Client: The target is a bacterial tail fiber protein, with this sequence: MELTRIYRGMENGAEAIEENFDSLEKLLNKLSETNILNVGKKVWSGAWYMGENQSINPSLPLDQCLSGWLFLYQPYNTSTSLGDNWDLNYVFVPKTHIVEFGGRAVVHHLETLNGAKYNKYIYISNTQILGHKNNNTASKTFVLTRVYAI

The starting minibinder is: SKLRLYFAGDDELSDDERAEGDAKILRRMLRIIEKALNIPDPAEIFELLLGMFDEPQVRSYLKQYIAVAKSNLSDAEKKQRIRAIRAQMAQL

A model of the two together, with the target as the first chain:
């Protein structure tokens, strides 16, 4: 990047200053789009069991993450319609998934402290997280509550 | 009060208009400095700013930012020091 030198008496100085700042802000925006600034950003929240008709578009695409998406699953509380603050299951989806497998589904294995085991089938594309009909039944015990960029 | 950052070519500006322009430039510069704390190596941004302006007071602060950014301090200590310098610069 090359900026215009600003000096007193220059022709169109106010315009050159504005152009220099616009160029710097564009560079900062590009560097801020680097995956590092998005590490830990919550790109979706809710309480969805990810049934066949539940589709999420996280606010940051998978290829814009440094490493990928981190899912948080929590036991669903029907009284509050929220996730409970125990049996937290973090599951990572690497960004390389989209290059190697496109939008194919992944299996997420979830477990309670007492050893009960659950599965989620989740379609993962660059911009979409889509549920599966297999999640409409026994897997409703857990809901997806957060997606983080990492 | 002798800060001379803003101008509009040869057009006549009042002292108040120049001071307002200088204040706008300073505020935008301070915003860029704060945003640069969110990138891994902010020294490039500070060096570009340094190359943009001839004003000695501004250049003195920009050299301080560069020295901190290139130091062996931790990232957290760098942010703390740069924000302290930025608070001083905001009084120009």

Consultant: Every structure and outcome here reflects how a prediction sees the interface, and none comes from a laboratory measurement.

Client: Binder loop residue I39 rests against the target's L28 and L31. What does I39L do?

Consultant: The modelled interface is about as good as before. Leucine reaches the same target residues, so the exact branching probably matters little.

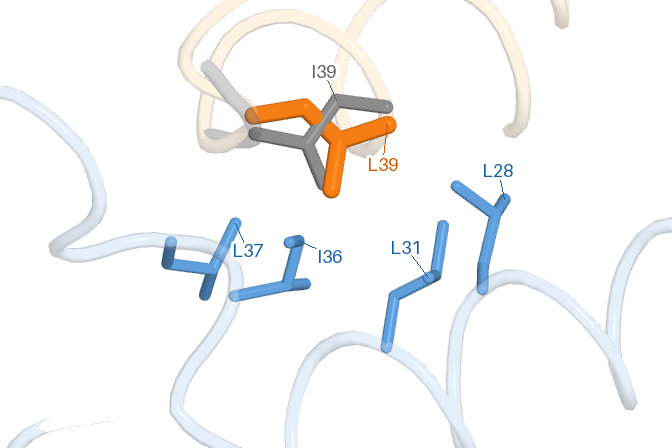
I39L, with the old side chain gray, the new one orange, and target residues L28, L31, I36 and L37 blue. These views use one predicted model apiece and draw its polar contacts as dashes; only those that persist from model to model count as bonds in the text.

Client: L48, in the binder's second helix, touches target L24. What about L48K?

Consultant: It is predicted to be harmless. Lysine keeps that contact, reaches target M1 and L3, and hydrogen-bonds to the M1 backbone. However, binder M52 loses its backbone bond to target I6, so gains and losses may cancel.

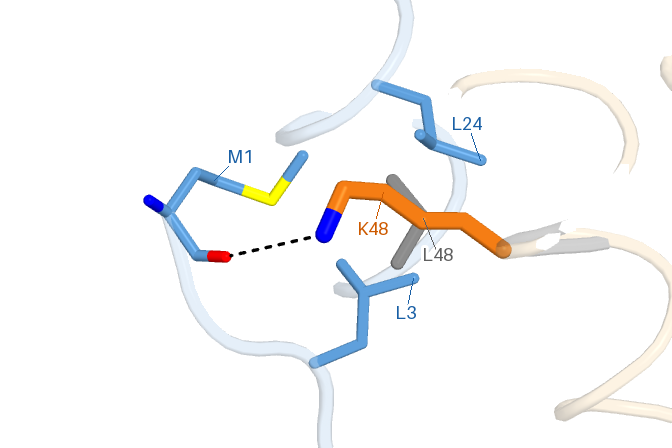
L48K with target M1, L3 and L24.

Client: In the binder's first helix, I32 sits against target F21, L24, E25 and L28. How does I32V fare?

Consultant: Predicted binding hardly changes. The shorter valine retains only target F21 and L28, which apparently provide enough hydrophobic contact.

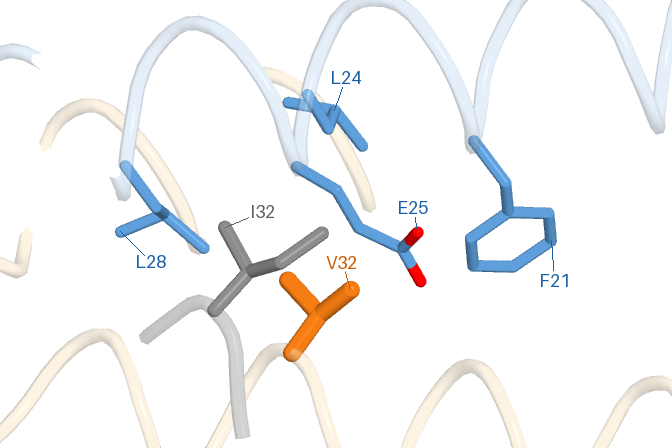
I32V among target F21, L24, E25 and L28.

Client: Next to it, binder R31 forms a salt bridge with target E25. What happens with R31A?

Consultant: The predicted effect is neutral. Alanine has no stable target contact, while binder F7 gains a backbone hydrogen bond with target A14. The bridge may be dispensable because binder R28 also pairs with E25.

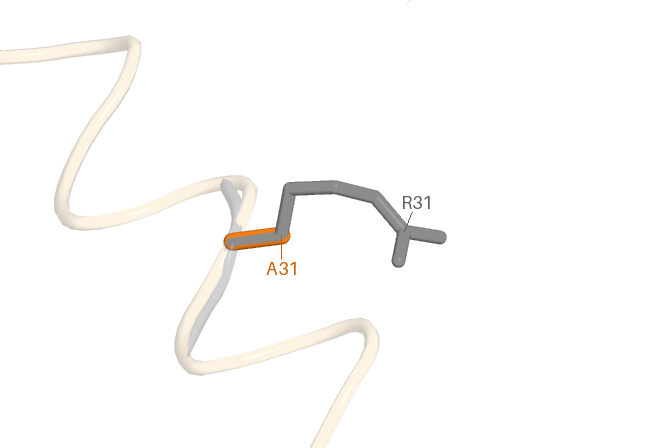
R31A, with no target residue close enough to draw.

Client: Back at binder I39, against target L28 and L31, what does I39V do?

Consultant: This mutant is predicted to bind about as well as the parent sequence. Valine still touches both leucines, which may suffice, although binder F7 loses some contacts and binder D54 loses its salt bridge to target R5.

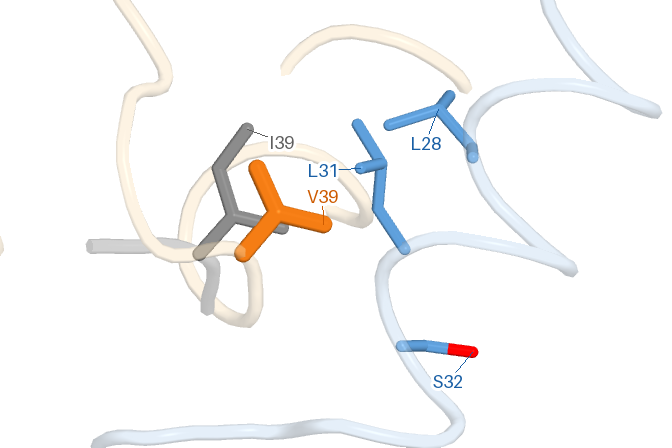
I39V beside target L28, L31 and S32.

Client: Binder loop residue F7 lies on target M10, G13 and I17. What about F7I?

Consultant: The modelled interface holds steady. Isoleucine gives up target M10 but keeps G13 and I17, suggesting that an aliphatic side chain can stand in for the ring in this setting.

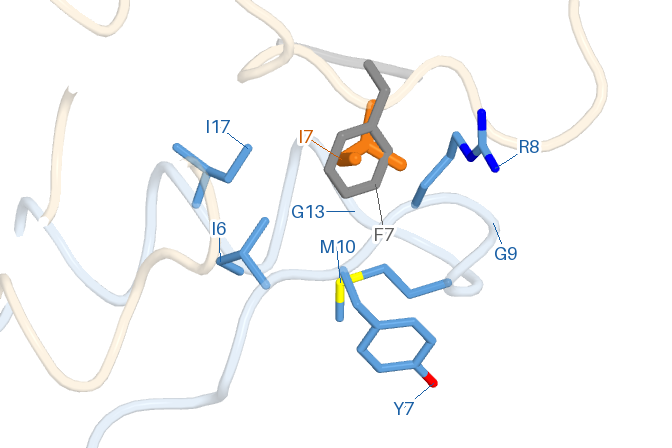
F7I with target residues including M10, G13 and I17.

Client: N38, in the binder's first helix, has no lasting contact with the target. And N38I?

Consultant: There is no real predicted change. Isoleucine only grazes target S32, probably burying too little surface to help, and binder I39 loses touch with target L28.

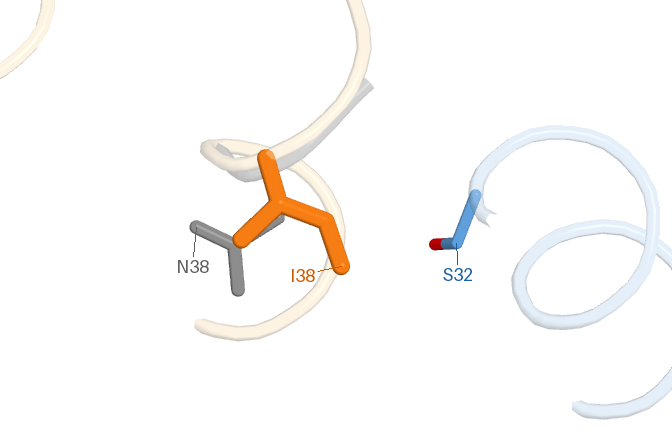
N38I near target S32.

Client: What if binder F7, on target M10, G13 and I17, takes the substitution F7L?

Consultant: Predicted binding stays level. Leucine keeps target I17 and otherwise contacts I6, Y7 and R8, seemingly exchanging one patch for a comparable one.

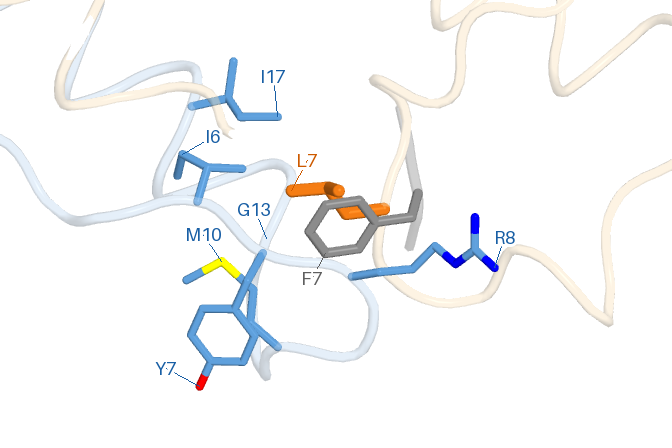
F7L with target I6, Y7, R8, M10, G13 and I17.

Client: R28, in the binder's first helix, lies against target F21 and forms salt bridges with E18, D22 and E25. How does R28K fare?

Consultant: The substitution is predicted to be harmless. Lysine stays on target F21 and bridges only to E18. A positive charge near this acidic patch may be enough, though no mutant here removes that charge.

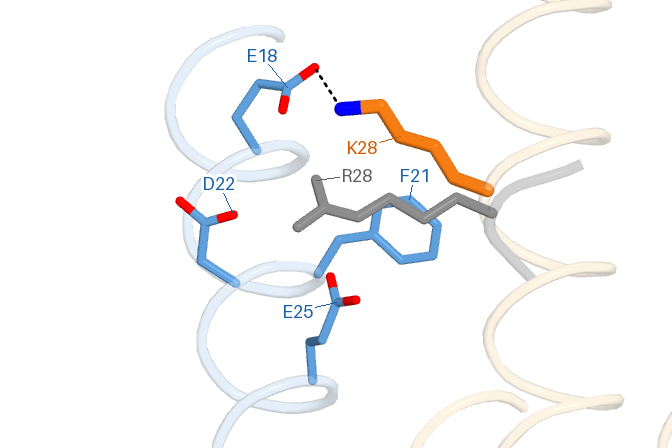
R28K facing target E18, F21, D22 and E25.

Client: Returning to binder F7 and its contacts with target M10, G13 and I17, what does F7M do?

Consultant: The modelled interface neither improves nor deteriorates. Flexible methionine settles against target Y7 and R8 instead, suggesting that this loop has several similarly good arrangements in the parent sequence.

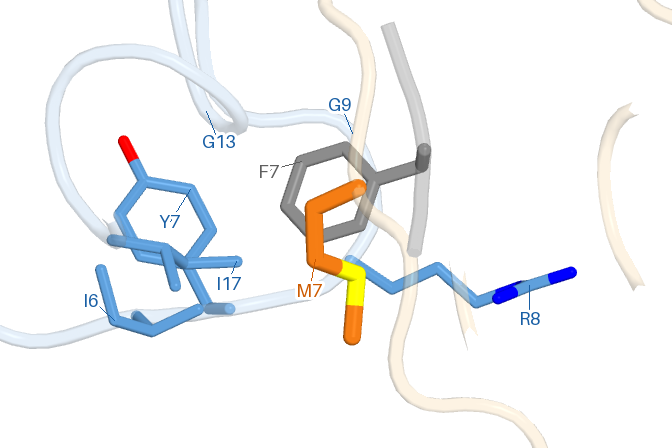
F7M with target I6, Y7, R8, G9, G13 and I17.

Client: K35, in the binder's first helix, only brushes target E25 and L28. What about reversing its charge with K35E?

Consultant: The predicted effect is negligible. Glutamate just skims target L28. The lysine probably contributes little, leaving little to lose.

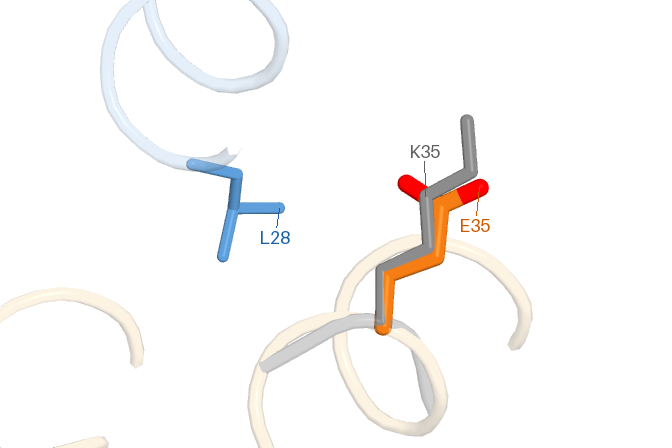
K35E near target L28.

Client: And K35R, replacing that same light contact with target E25 and L28?

Consultant: This mutant is predicted to bind more tightly, and it becomes the parent sequence. Arginine lies along target L28 and hydrogen-bonds to N29. Its long stem and guanidinium tip likely suit a hydrophobic residue with a polar neighbour. The gain comes despite binder F7 losing target M10 and G13.

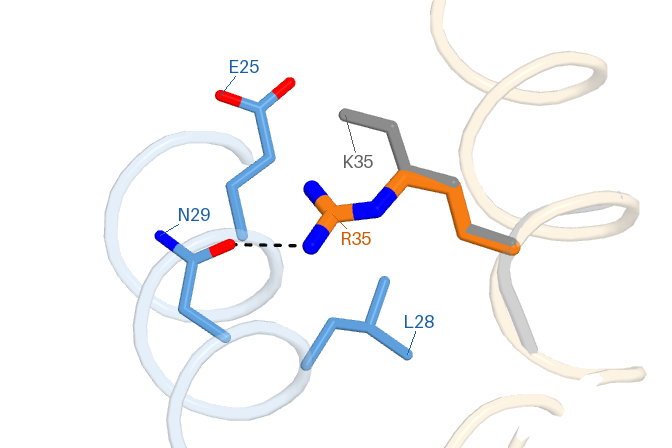
K35R with target E25, L28 and N29.

Client: With K35R carried forward, binder I39 touches target L28, L31 and S32. What does I39V do now?

Consultant: It makes little predicted difference. Valine retains only target L31, which supports the idea that this position tolerates a smaller hydrophobic residue.

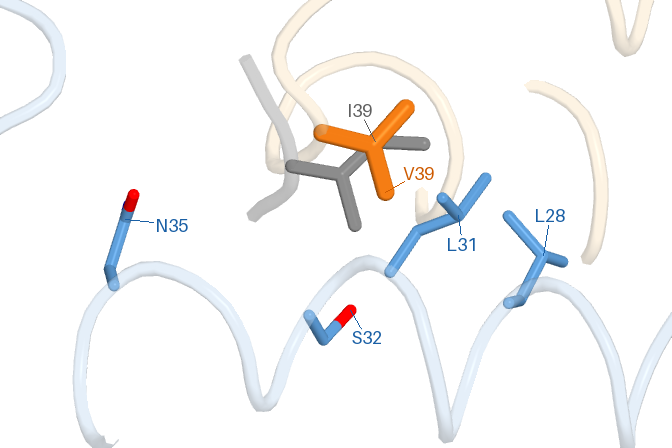
I39V with target L28, L31, S32 and N35.

Client: D75, in the binder's fourth helix, makes no consistent target contact. How does D75R fare?

Consultant: Predicted binding is about the same. Arginine reaches target L37, but that contact may be too peripheral to matter.

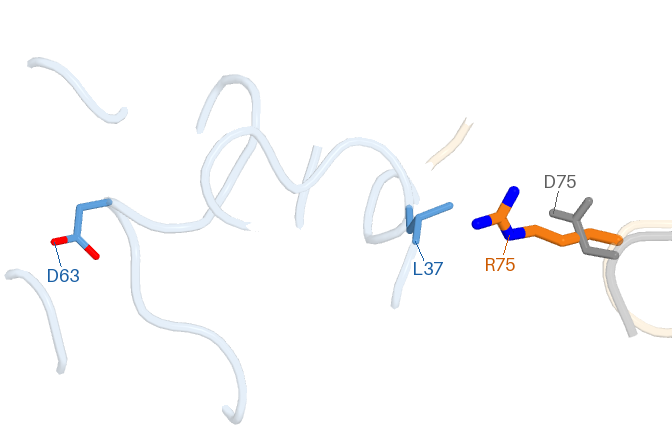
D75R with target L37 and D63.

Client: Binder loop residue L5 makes only glancing contact with target I6 and I17. What about L5F?

Consultant: The modelled interface improves, so the parent sequence is now L5F+K35R. Phenylalanine has no stable target contact, so direct packing does not explain the gain. Nearby, binder Y6 gains a backbone hydrogen bond with target G9, binder F7 picks up target I6 and M10, and binder R4 no longer sits near the like-charged target R8. The ring may act by repositioning the loop.

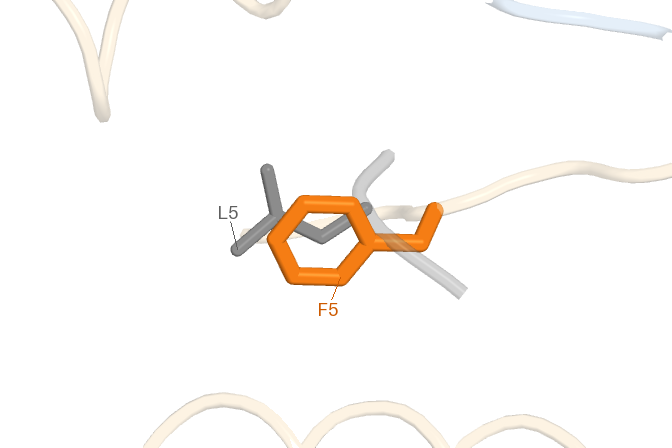
L5F, with no target residue near enough to show.

Client: Binder R35 rests on target L28 and hydrogen-bonds to N29. What happens with R35L?

Consultant: The predicted effect is negative, so arginine stays. Leucine still touches target L28 but cannot make the side-chain hydrogen bond, and new contacts from binder I39 and P40 do not compensate. Lysine and glutamate also miss target N29, so that bond plausibly sets arginine apart.

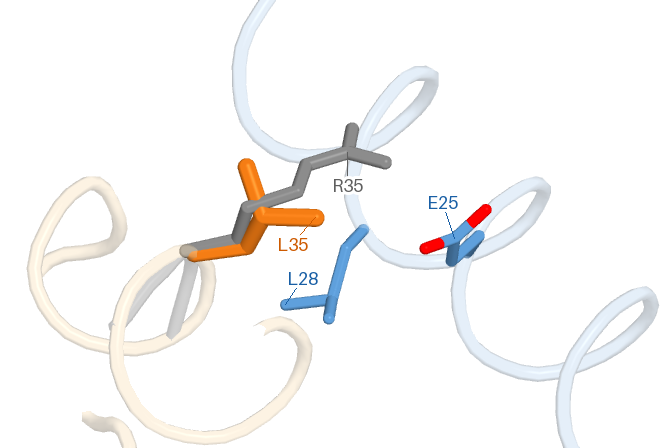
R35L beside target E25 and L28.

Client: Binder F7 now contacts target I6, M10, G13 and A14. How does F7I fare in this parent sequence?

Consultant: It is predicted to bind more weakly, so F7 stays. Isoleucine only brushes the target, and the backbone hydrogen bonds from binder Y6 to target G9 and from binder A8 to target M10 disappear. Isoleucine, leucine and methionine are all tolerated in the starting design, so the ring seems to matter once the loop adopts this closer fit.

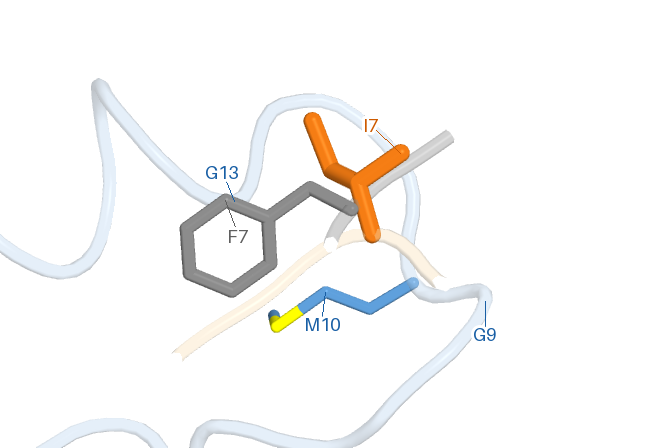
F7I with target G9, M10 and G13.

Client: G21, in the binder's first helix, has no regular contact with the target. What does G21R do?

Consultant: The substitution is predicted to be helpful and joins the parent sequence. Arginine rests against target A14, while binder Y6 gains contact with target G9 and binder F7 with target I17, although binder I32 loses target L24 and L28. No new salt bridge appears. Added packing may explain the gain, as may a steadier helix once flexible glycine is replaced.

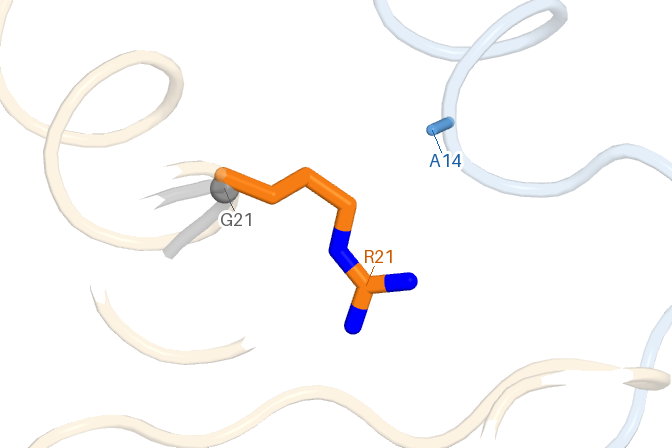
G21R beside target A14.

Client: Which design ranks best overall?

Consultant: L5F+G21R+K35R, whose modelled interface is far better than the starting design's and is predicted with confidence. Its sequence is: SKLRFYFAGDDELSDDERAERDAKILRRMLRIIERALNIPDPAEIFELLLGMFDEPQVRSYLKQYIAVAKSNLSDAEKKQRIRAIRAQMAQL

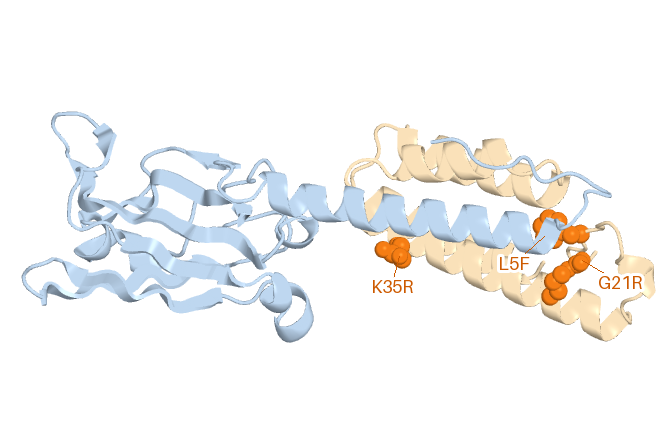
The whole final complex, with the target pale blue, the binder pale orange and the side chains of L5F+G21R+K35R as orange spheres.

Client: So what does this target want from a binder?

Consultant: The predictions favor hydrophobic side chains along the target's helical face. Binder I25, M29, I32, M52 and F53 gather around target F21, binder L48 and L49 cover target L24, and binder I39 and I45 meet the patch of target L27, L28 and L31. Many of these are never substituted, so their importance is inferred from contacts. Binder positions 32 and 39 accept valine, and position 48 accepts lysine.

Beside that face, the predictions favor arginine at binder position 35 to span target L28 and N29, and arginine over glycine at position 21, against target A14. Either arginine or lysine serves at binder position 28, opposite the acidic patch around target E18, while binder D54 pairs with target R5.

Along the target's loop, they favor backbone hydrogen bonds from binder Y6, A8, M52 and D54, with phenylalanine at binder position 7 for packing and at position 5 for what seems to be indirect support. The substitutions to avoid are R35L and, once that loop fits closely, F7I. Extra peripheral contacts from binder positions 38 or 75 bring no predicted benefit.